The target is the DUF1801 domain-containing protein from Roseateles sp. DAIF2.

Target sequence: MKMVLTNATTPDEYIAWHAGGSWQRRYAEALRAVVGEAAPQLHERLRWGHLVYCRDREAKSPVLLIRIEPQRLLFGFWRGQRLRDIEPRLRPGGKYEMATLELREDTPLARETALRMVAGAAGLAN

Starting nanobody, numbered sequentially along the chain: QVQLQESGGGLVQAGGSLRLSCAASGRTSSTYAMGWFRQAPGKEREFVATIIWSSGTTYYTDSVKGRFTISRDNAKNTVYLQMNSLKPDDTAVYYCAALNPDLVYPSSPKHYHYWGQGTQVTVSS

Predicted structure:
Amino acid sequence: MKMVLTNATTPDEYIAWHAGGSWQRRYAEALRAVVGEAAPQLHERLRWGHLVYCRDREAKSPVLLIRIEPQRLLFGFWRGQRLRDIEPRLRPGGKYEMATLELREDTPLARETALRMVAGAAGLAN
Amino acid sequence: QVQLQESGGGLVQAGGSLRLSCAASGRTSSTYAMGWFRQAPGKEREFVATIIWSSGTTYYTDSVKGRFTISRDNAKNTVYLQMNSLKPDDTAVYYCAALNPDLVYPSSPKHYHYWGQGTQVTVSS
């Protein structure tokens, strides 16, 4: 997916710009609520066209991301390979032991599983 | 083994209001989300609103947000859909639905295992 130039400077603007009133907006907002519940200590930032959740305010220690794409959402974890016992659908790829869950409108994700993934991710060492 | 019965549909003028009800009976203890879907002639069944039974958290499709309100009555095992400021585009058969697992995004009809028979809502101009 190409990065889309955007005027968004905040997470709320990012979601509105890239998802509008689509299912991606609604699903992304539900995921943001899960992250806030499971790991309120993480800092939500907009970096490189992603919502990134970081241990630090300056986004130098990222934990997870939410990326909006035209036909899917990505729920990615920097140490996601370590979370595959919680969610076997996490697909390994990229650097840092990353693994990503691809979500489409009809992809089921149990709320308890999502809470455990986020809490587990926040508790992992870099 | 959950049975769902909708009521409250009817004919209403644009700008008017209706309240739909959906009573659940049978094995309801494992049901964590109930919702409303609608199907206009020649269209696919689409998500309208859902409520997470345990938390009361609600979700709405954008075209009804601010106009429709989903709520629940735990004692009666019933969910309601208050529909205000109705438009002709809201004309559809409205279906109540329920699913067992609590989902982050419970808006796809493919996730719902139990369905009512539907109630017609017709909004005239």
């Amino acid at each position: 997916m190409k990065m889309v130039l955007t005027n968004a400077t905040t997470p709320d603007e990012y979601i509105a710009w890239h998802a509008g009133g689509s299912w991606q907006r609604r699903y992304a907002e539900a995921l943001r609520a899960v992250v806030g519940e499971a790991a309120p200590q993480l800092h939500e930032r907009l970096r490189w066209g992603h919502l990134v959740y970081c241990r630090d305010r300056e986004a130098k220690s990222p934990v997870l991301l939410i990326r909006i794409e035209p036909q899917r959402l990505l729920f990615g974890f920097w140490r996601g390979q370590r979370l595959r016992d919680i969610e076997p659908r996490l697909r390994p790829g990229g650097k840092y032991e990353m693994a990503t869950l691809e979500l489409r409108e009809d992809t089921p994700l149990a709320r308890e599983t999502a809470l455990r993934m986020v809490a587990g991710a926040a508790g992992l060492a870099n | 083994q959950v049975q769902l019965q909708e009521s409250g549909g009817g004919l209403v003028q644009a700008g008017g209001s209706l309240r739909l009800s959906c009573a659940a009976s049978g094995r309801t203890s494992s049901t964590y989300a109930m919702g409303w879907f609608r199907q206009a002639p020649g269209k696919e069944r689409e998500f309208v609103a859902t409520i997470i039974w345990s938390s009361g958290t609600t979700y709405y499709t954008d075209s009804v947000k601010g106009r429709f309100t989903i709520s629940r009555d735990n004692a009666k095992n019933t969910v309601y859909l208050q529909m205000n400021s109705l438009k002709p585009d809201d004309t559809a058969v409205y279906y109540c639905a329920a699913l067992n697992p609590d989902l982050v995004y419970p808006s796809s009809p493919k996730h719902y295992h139990y369905w009512g028979q539907g109630t017609q809502v017709t909004v005239s101009s």

All structures and binding effects described here are computed, and none has been measured.

The first candidate changes the binder's Asn100 to Ala, at a CDR3 position with no steady target contact. Predicted binding stays about the same. Alanine makes no contact either, so the amide seems to contribute little, and the starting sequence remains the working design.

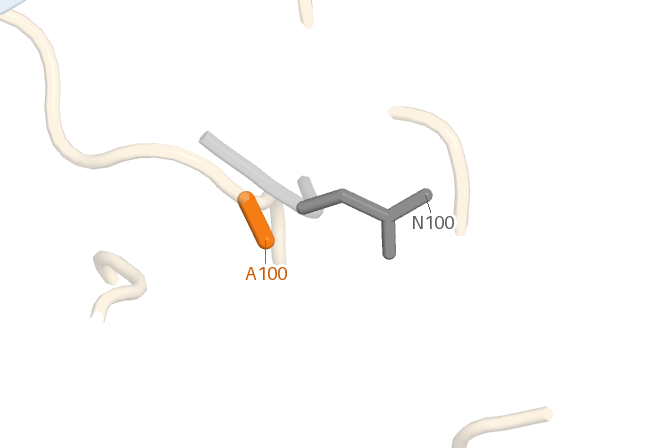
Asn100 to Ala, with no target residue near enough to draw; close-ups show old side chains in gray, new ones in orange and target residues in blue. Here and below, any dashes link polar atoms that lie close in one sampled model; only those that persist from model to model count as bonds in the text.

The next candidate combines Asn100 to Ala, Ser107 to Gly and His113 to Asp, all in CDR3. None of the old residues holds a contact with the target. Together, the replacements are predicted to strengthen binding, and this becomes the working design. Gly107 grazes the target's Glu105, while the binder's framework Phe47 now packs against target Arg26. Glycine may let the loop settle differently, but its effect cannot be separated from the other two replacements.

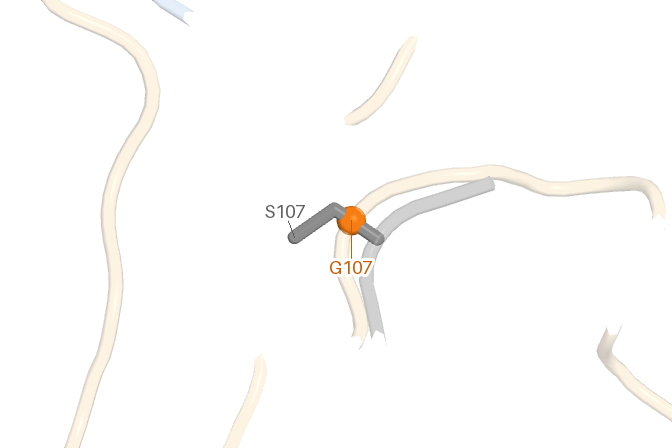
Ser107 to Gly, with no target residue close enough to show.

In CDR2, a candidate changes Thr57 to Ile, where the threonine has no lasting contact with the target. The score is essentially level. Isoleucine also stays off the target, so its extra hydrophobic surface presumably goes unused. The working design keeps Thr57.

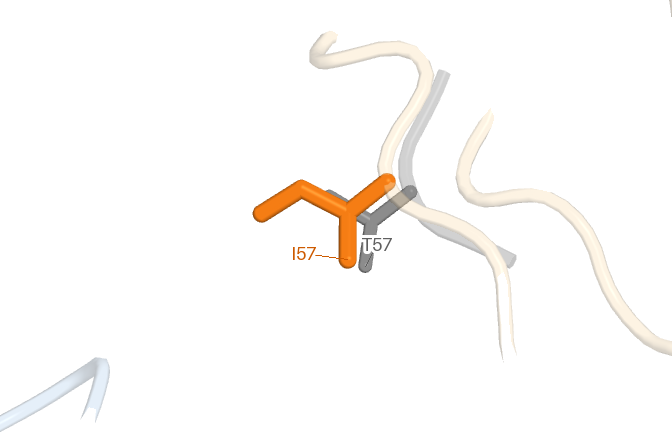
Thr57 to Ile, with no target residue in drawing range.

Three CDR3 replacements come together: Leu103 to Ile, Tyr105 to Val and Lys110 to Gln. Leu103 brushes the target from Pro108 to Arg111. Tyr105 lies against target Trp23, Arg26 and Tyr27 and hydrogen-bonds to Arg26, and Lys110 forms a salt bridge with target Asp106. This candidate is far inferior by the score and is dropped. Its placement on the target is uncertain. Losing the aromatic ring, its hydroxyl or the positive charge could each be costly, but no single replacement can be blamed.

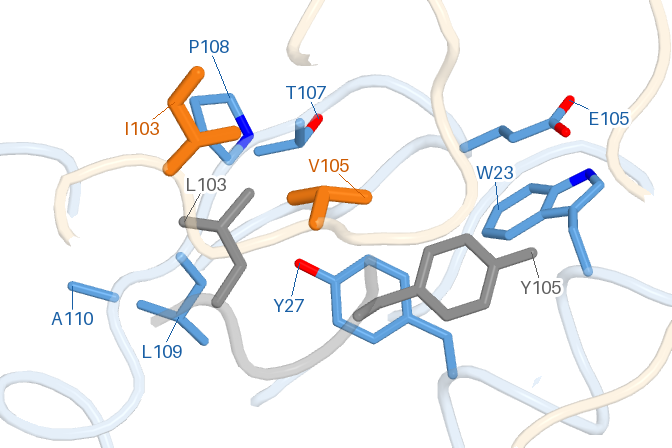
Tyr105 to Val and Leu103 to Ile, overlaid on the working design's pose with target Trp23, Tyr27, Glu105 and Thr107 to Ala110.

Another candidate changes Val104 to Tyr. This CDR3 valine nestles among the target's Tyr27, Ala30, Leu31, Val34, Leu109 and Arg111, and its backbone hydrogen-bonds to that of Leu109. The replacement is predicted to weaken binding greatly, so valine stays. The variant has no reliable pose, probably because this largely hydrophobic pocket is too small for a tyrosine ring.

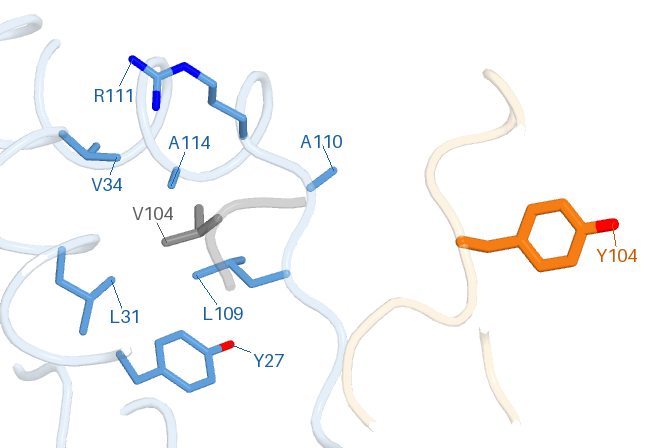
Val104 to Tyr, overlaid on the working design's pose with target Tyr27, Leu31, Val34, Leu109, Ala110, Arg111 and Ala114.

Asp102 to Asn, Val104 to Thr and His111 to Tyr make up the next candidate. The binder's Asp102 rests against target Arg111, with a hydrogen bond between their backbones, and Val104 fills the pocket. The binder's His111 touches target Asp106 and Pro108 and hydrogen-bonds to the Asp106 backbone. The set is much inferior by the score and is discarded. No dependable complex emerges. A hydroxyl in the hydrophobic pocket is one plausible cause, though the lost charge or the bulkier ring could also matter.

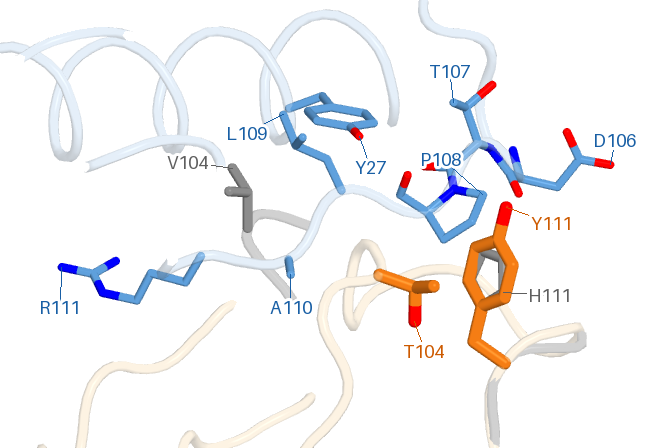
Val104 to Thr and His111 to Tyr, overlaid on the working design's pose with target Tyr27 and Asp106 to Arg111.

A candidate then changes Ser108 to Tyr, where the CDR3 serine sits against target Asp106. Predicted binding is largely unchanged, and the working design keeps serine. The tyrosine packs against both Glu105 and Asp106 of the target, but the binder's Lys110 loses its contact and salt bridge with Asp106. The gain and loss may roughly cancel.

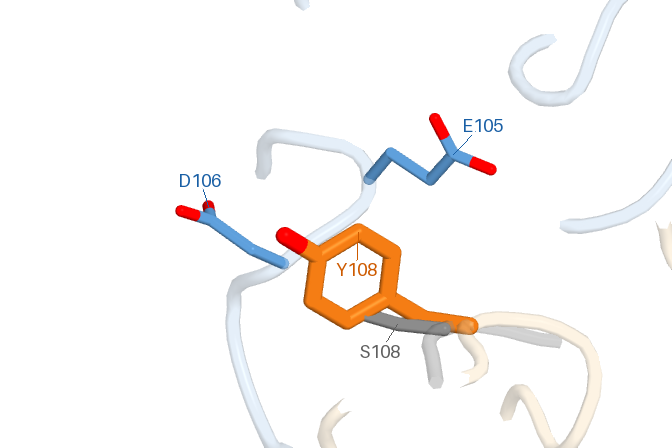
Ser108 to Tyr, beside target Glu105 and Asp106.

The following candidate carries Asp102 to Tyr, Val104 to Ala and Tyr105 to Gln. The old residues respectively meet target Arg111, occupy the pocket, and cover target Trp23, Arg26 and Tyr27. The combination is predicted to weaken binding severely and is not kept. The binder cannot be placed with confidence. Alanine would underfill the pocket and glutamine lacks an aromatic face, but this candidate cannot show how the loss divides among the three replacements.

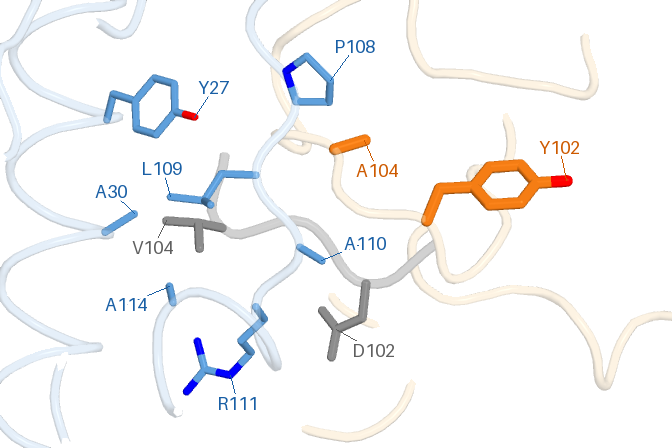
Val104 to Ala and Asp102 to Tyr, overlaid on the working design's pose with target Tyr27, Ala30, Pro108 to Arg111 and Ala114.

Next, Asp102 to Val alters only the residue that packs against target Arg111 and bonds to its backbone. By the score, the candidate is far inferior, so aspartate stays. No trustworthy pose is found. Valine could in principle make the same backbone bond, which suggests that the aspartate side chain matters, perhaps by shaping the loop or complementing the arginine's charge.

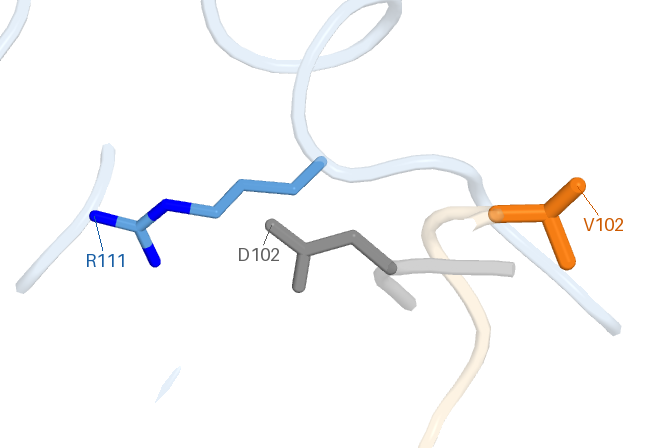
Asp102 to Val, overlaid on the working design's pose with target Arg111.

Further along CDR3, a candidate changes Pro106 to Lys. The proline has no steady contact with the target. This replacement is predicted to strengthen binding and joins the working design. Lysine makes no steady contact either, so contacts do not explain the gain. Freeing the backbone from the proline ring may help, as may a positive charge in a loop that approaches the target's acidic Glu105 and Asp106.

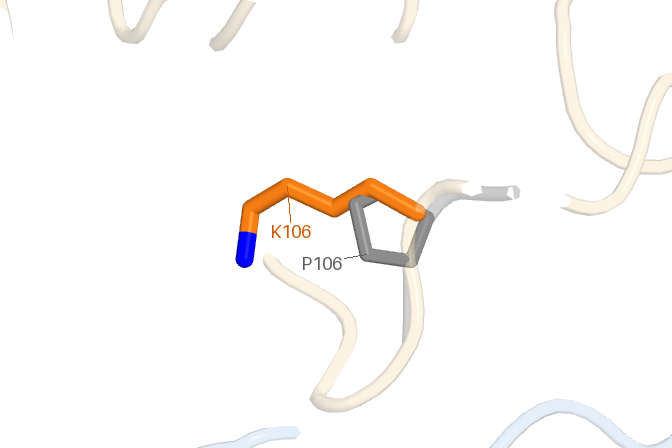
Pro106 to Lys, with no target residue near enough to draw.

The next candidate changes Leu103 to Tyr, where the CDR3 leucine now packs against target Pro108. It proves much inferior by the score, and leucine is retained. Tyrosine packs against the same proline, so the contacts give no clear reason. The larger ring may strain the loop between the binder's Asp102 and Val104.

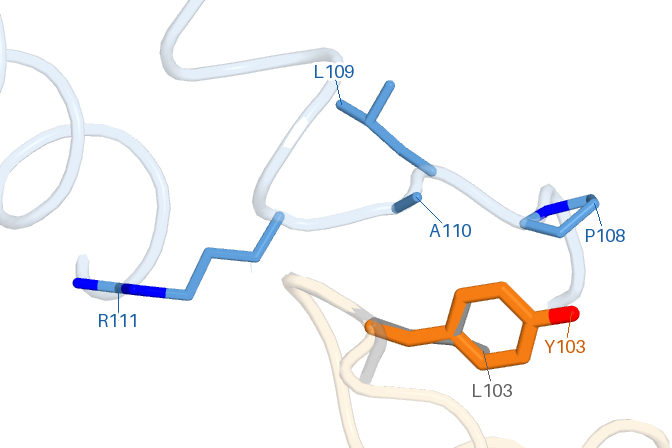
Leu103 to Tyr, beside target Pro108, Leu109, Ala110 and Arg111.

Another changes Gly107 to Arg, at the CDR3 position that lightly touches target Glu105. The replacement is predicted to weaken binding sharply, and glycine stays. The variant's pose is unresolved. Although arginine might seem a good partner for a glutamate, this position has so far held only small residues, and a long cationic side chain may crowd the loop or be repelled by target Arg26.

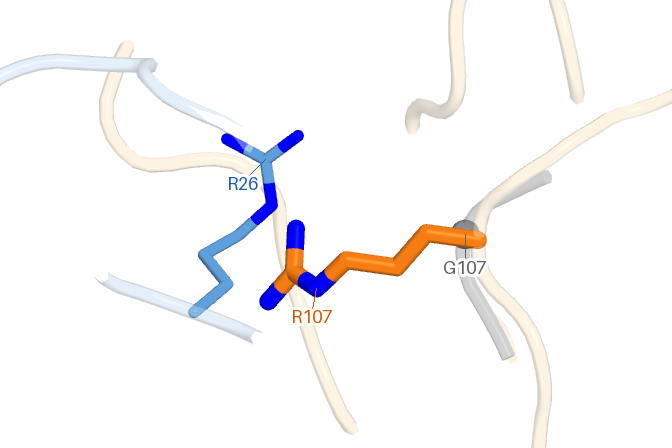
Gly107 to Arg, overlaid on the working design's pose with target Arg26.

One position along, Ser108 to Asn replaces a serine that now just skims target Glu105 and Asp106. The candidate is far inferior by the score and is set aside. It yields no reliable complex, and the cause is unclear. Size alone is an unlikely explanation, since tyrosine is tolerated here, albeit in the earlier design with Pro106.

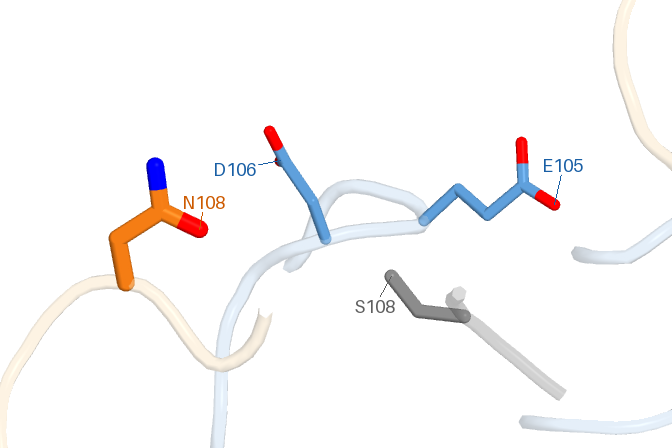
Ser108 to Asn, overlaid on the working design's pose with target Glu105 and Asp106.

A candidate changes Pro101 to Ala, at a CDR3 position without a steady target contact. It is superior by the score and becomes the working design. Alanine stays off the target too, but the binder's His111 gains contact with target Thr107, while Leu103 loses its packing against target Pro108. The benefit is probably indirect, with a less constrained loop seating itself a little differently.

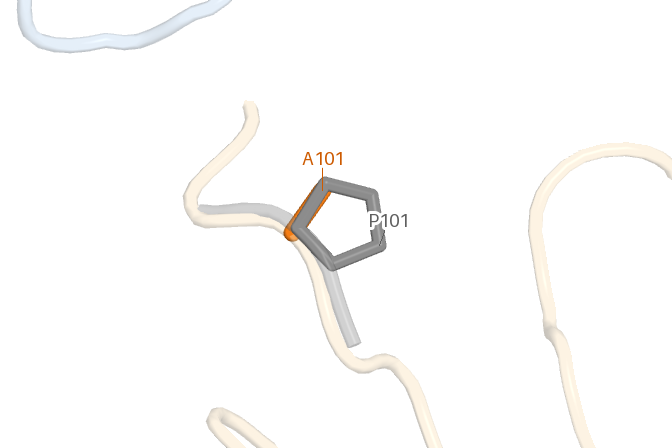
Pro101 to Ala, with no target residue close enough to show.

Asp102 to Tyr then comes on its own, replacing the aspartate that still lies against target Arg111 and bonds to its backbone. Binding is predicted to weaken greatly, so the working design is unchanged. As with valine, no convincing pose results. Both replacements remove a small, negatively charged side chain, which supports the idea that its charge or shape is needed here.

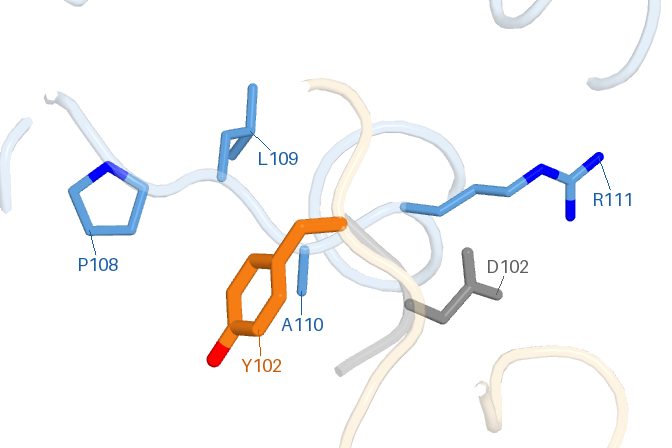
Asp102 to Tyr, beside target Pro108, Leu109, Ala110 and Arg111.

The best design overall carries Asn100 to Ala, Pro101 to Ala, Pro106 to Lys, Ser107 to Gly and His113 to Asp. It is far superior to the starting nanobody by the score, and its interface is predicted with confidence.

Final sequence: QVQLQESGGGLVQAGGSLRLSCAASGRTSSTYAMGWFRQAPGKEREFVATIIWSSGTTYYTDSVKGRFTISRDNAKNTVYLQMNSLKPDDTAVYYCAALAADLVYKGSPKHYDYWGQGTQVTVSS

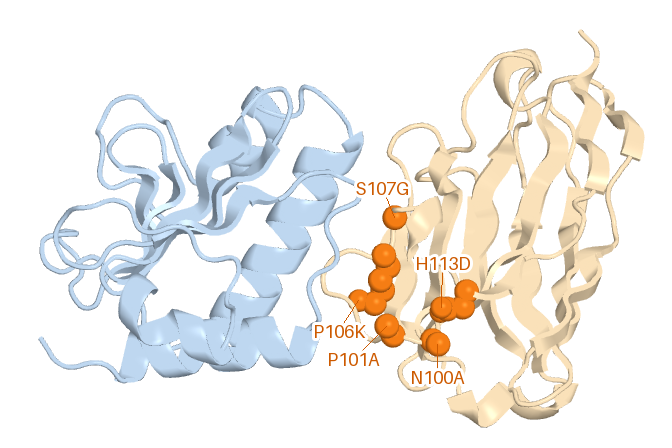
The final complex, with the target in pale blue, the binder in pale orange and side chains that differ from the start as orange spheres.

Against this target, the predictions favor a CDR3 that places a compact hydrophobic residue, Val104, in the pocket between the target's helices and Leu109. Beside it, they favor Asp102 against target Arg111, with backbone hydrogen bonds from binder positions 102 and 104 securing the loop. The aromatic Tyr105 covers target Trp23, Arg26 and Tyr27, while the binder's Ser108, cationic Lys110 and His111 make polar bonds to target Asp106. Tyr105, Lys110 and His111 are changed only in combinations, so their individual importance is less certain. In the framework, Phe47 packs against target Arg26, Thr61 hydrogen-bonds to it, and Asp62 forms a salt bridge with target Arg25, despite the like charge of the binder's Lys65 nearby.

The predicted gains come from CDR3 positions with little or no direct contact, notably replacing the prolines at 101 and 106. In the binder, the predictions favor keeping position 107 small and avoiding tyrosine at 103 or 104, valine or tyrosine at 102, and asparagine at 108.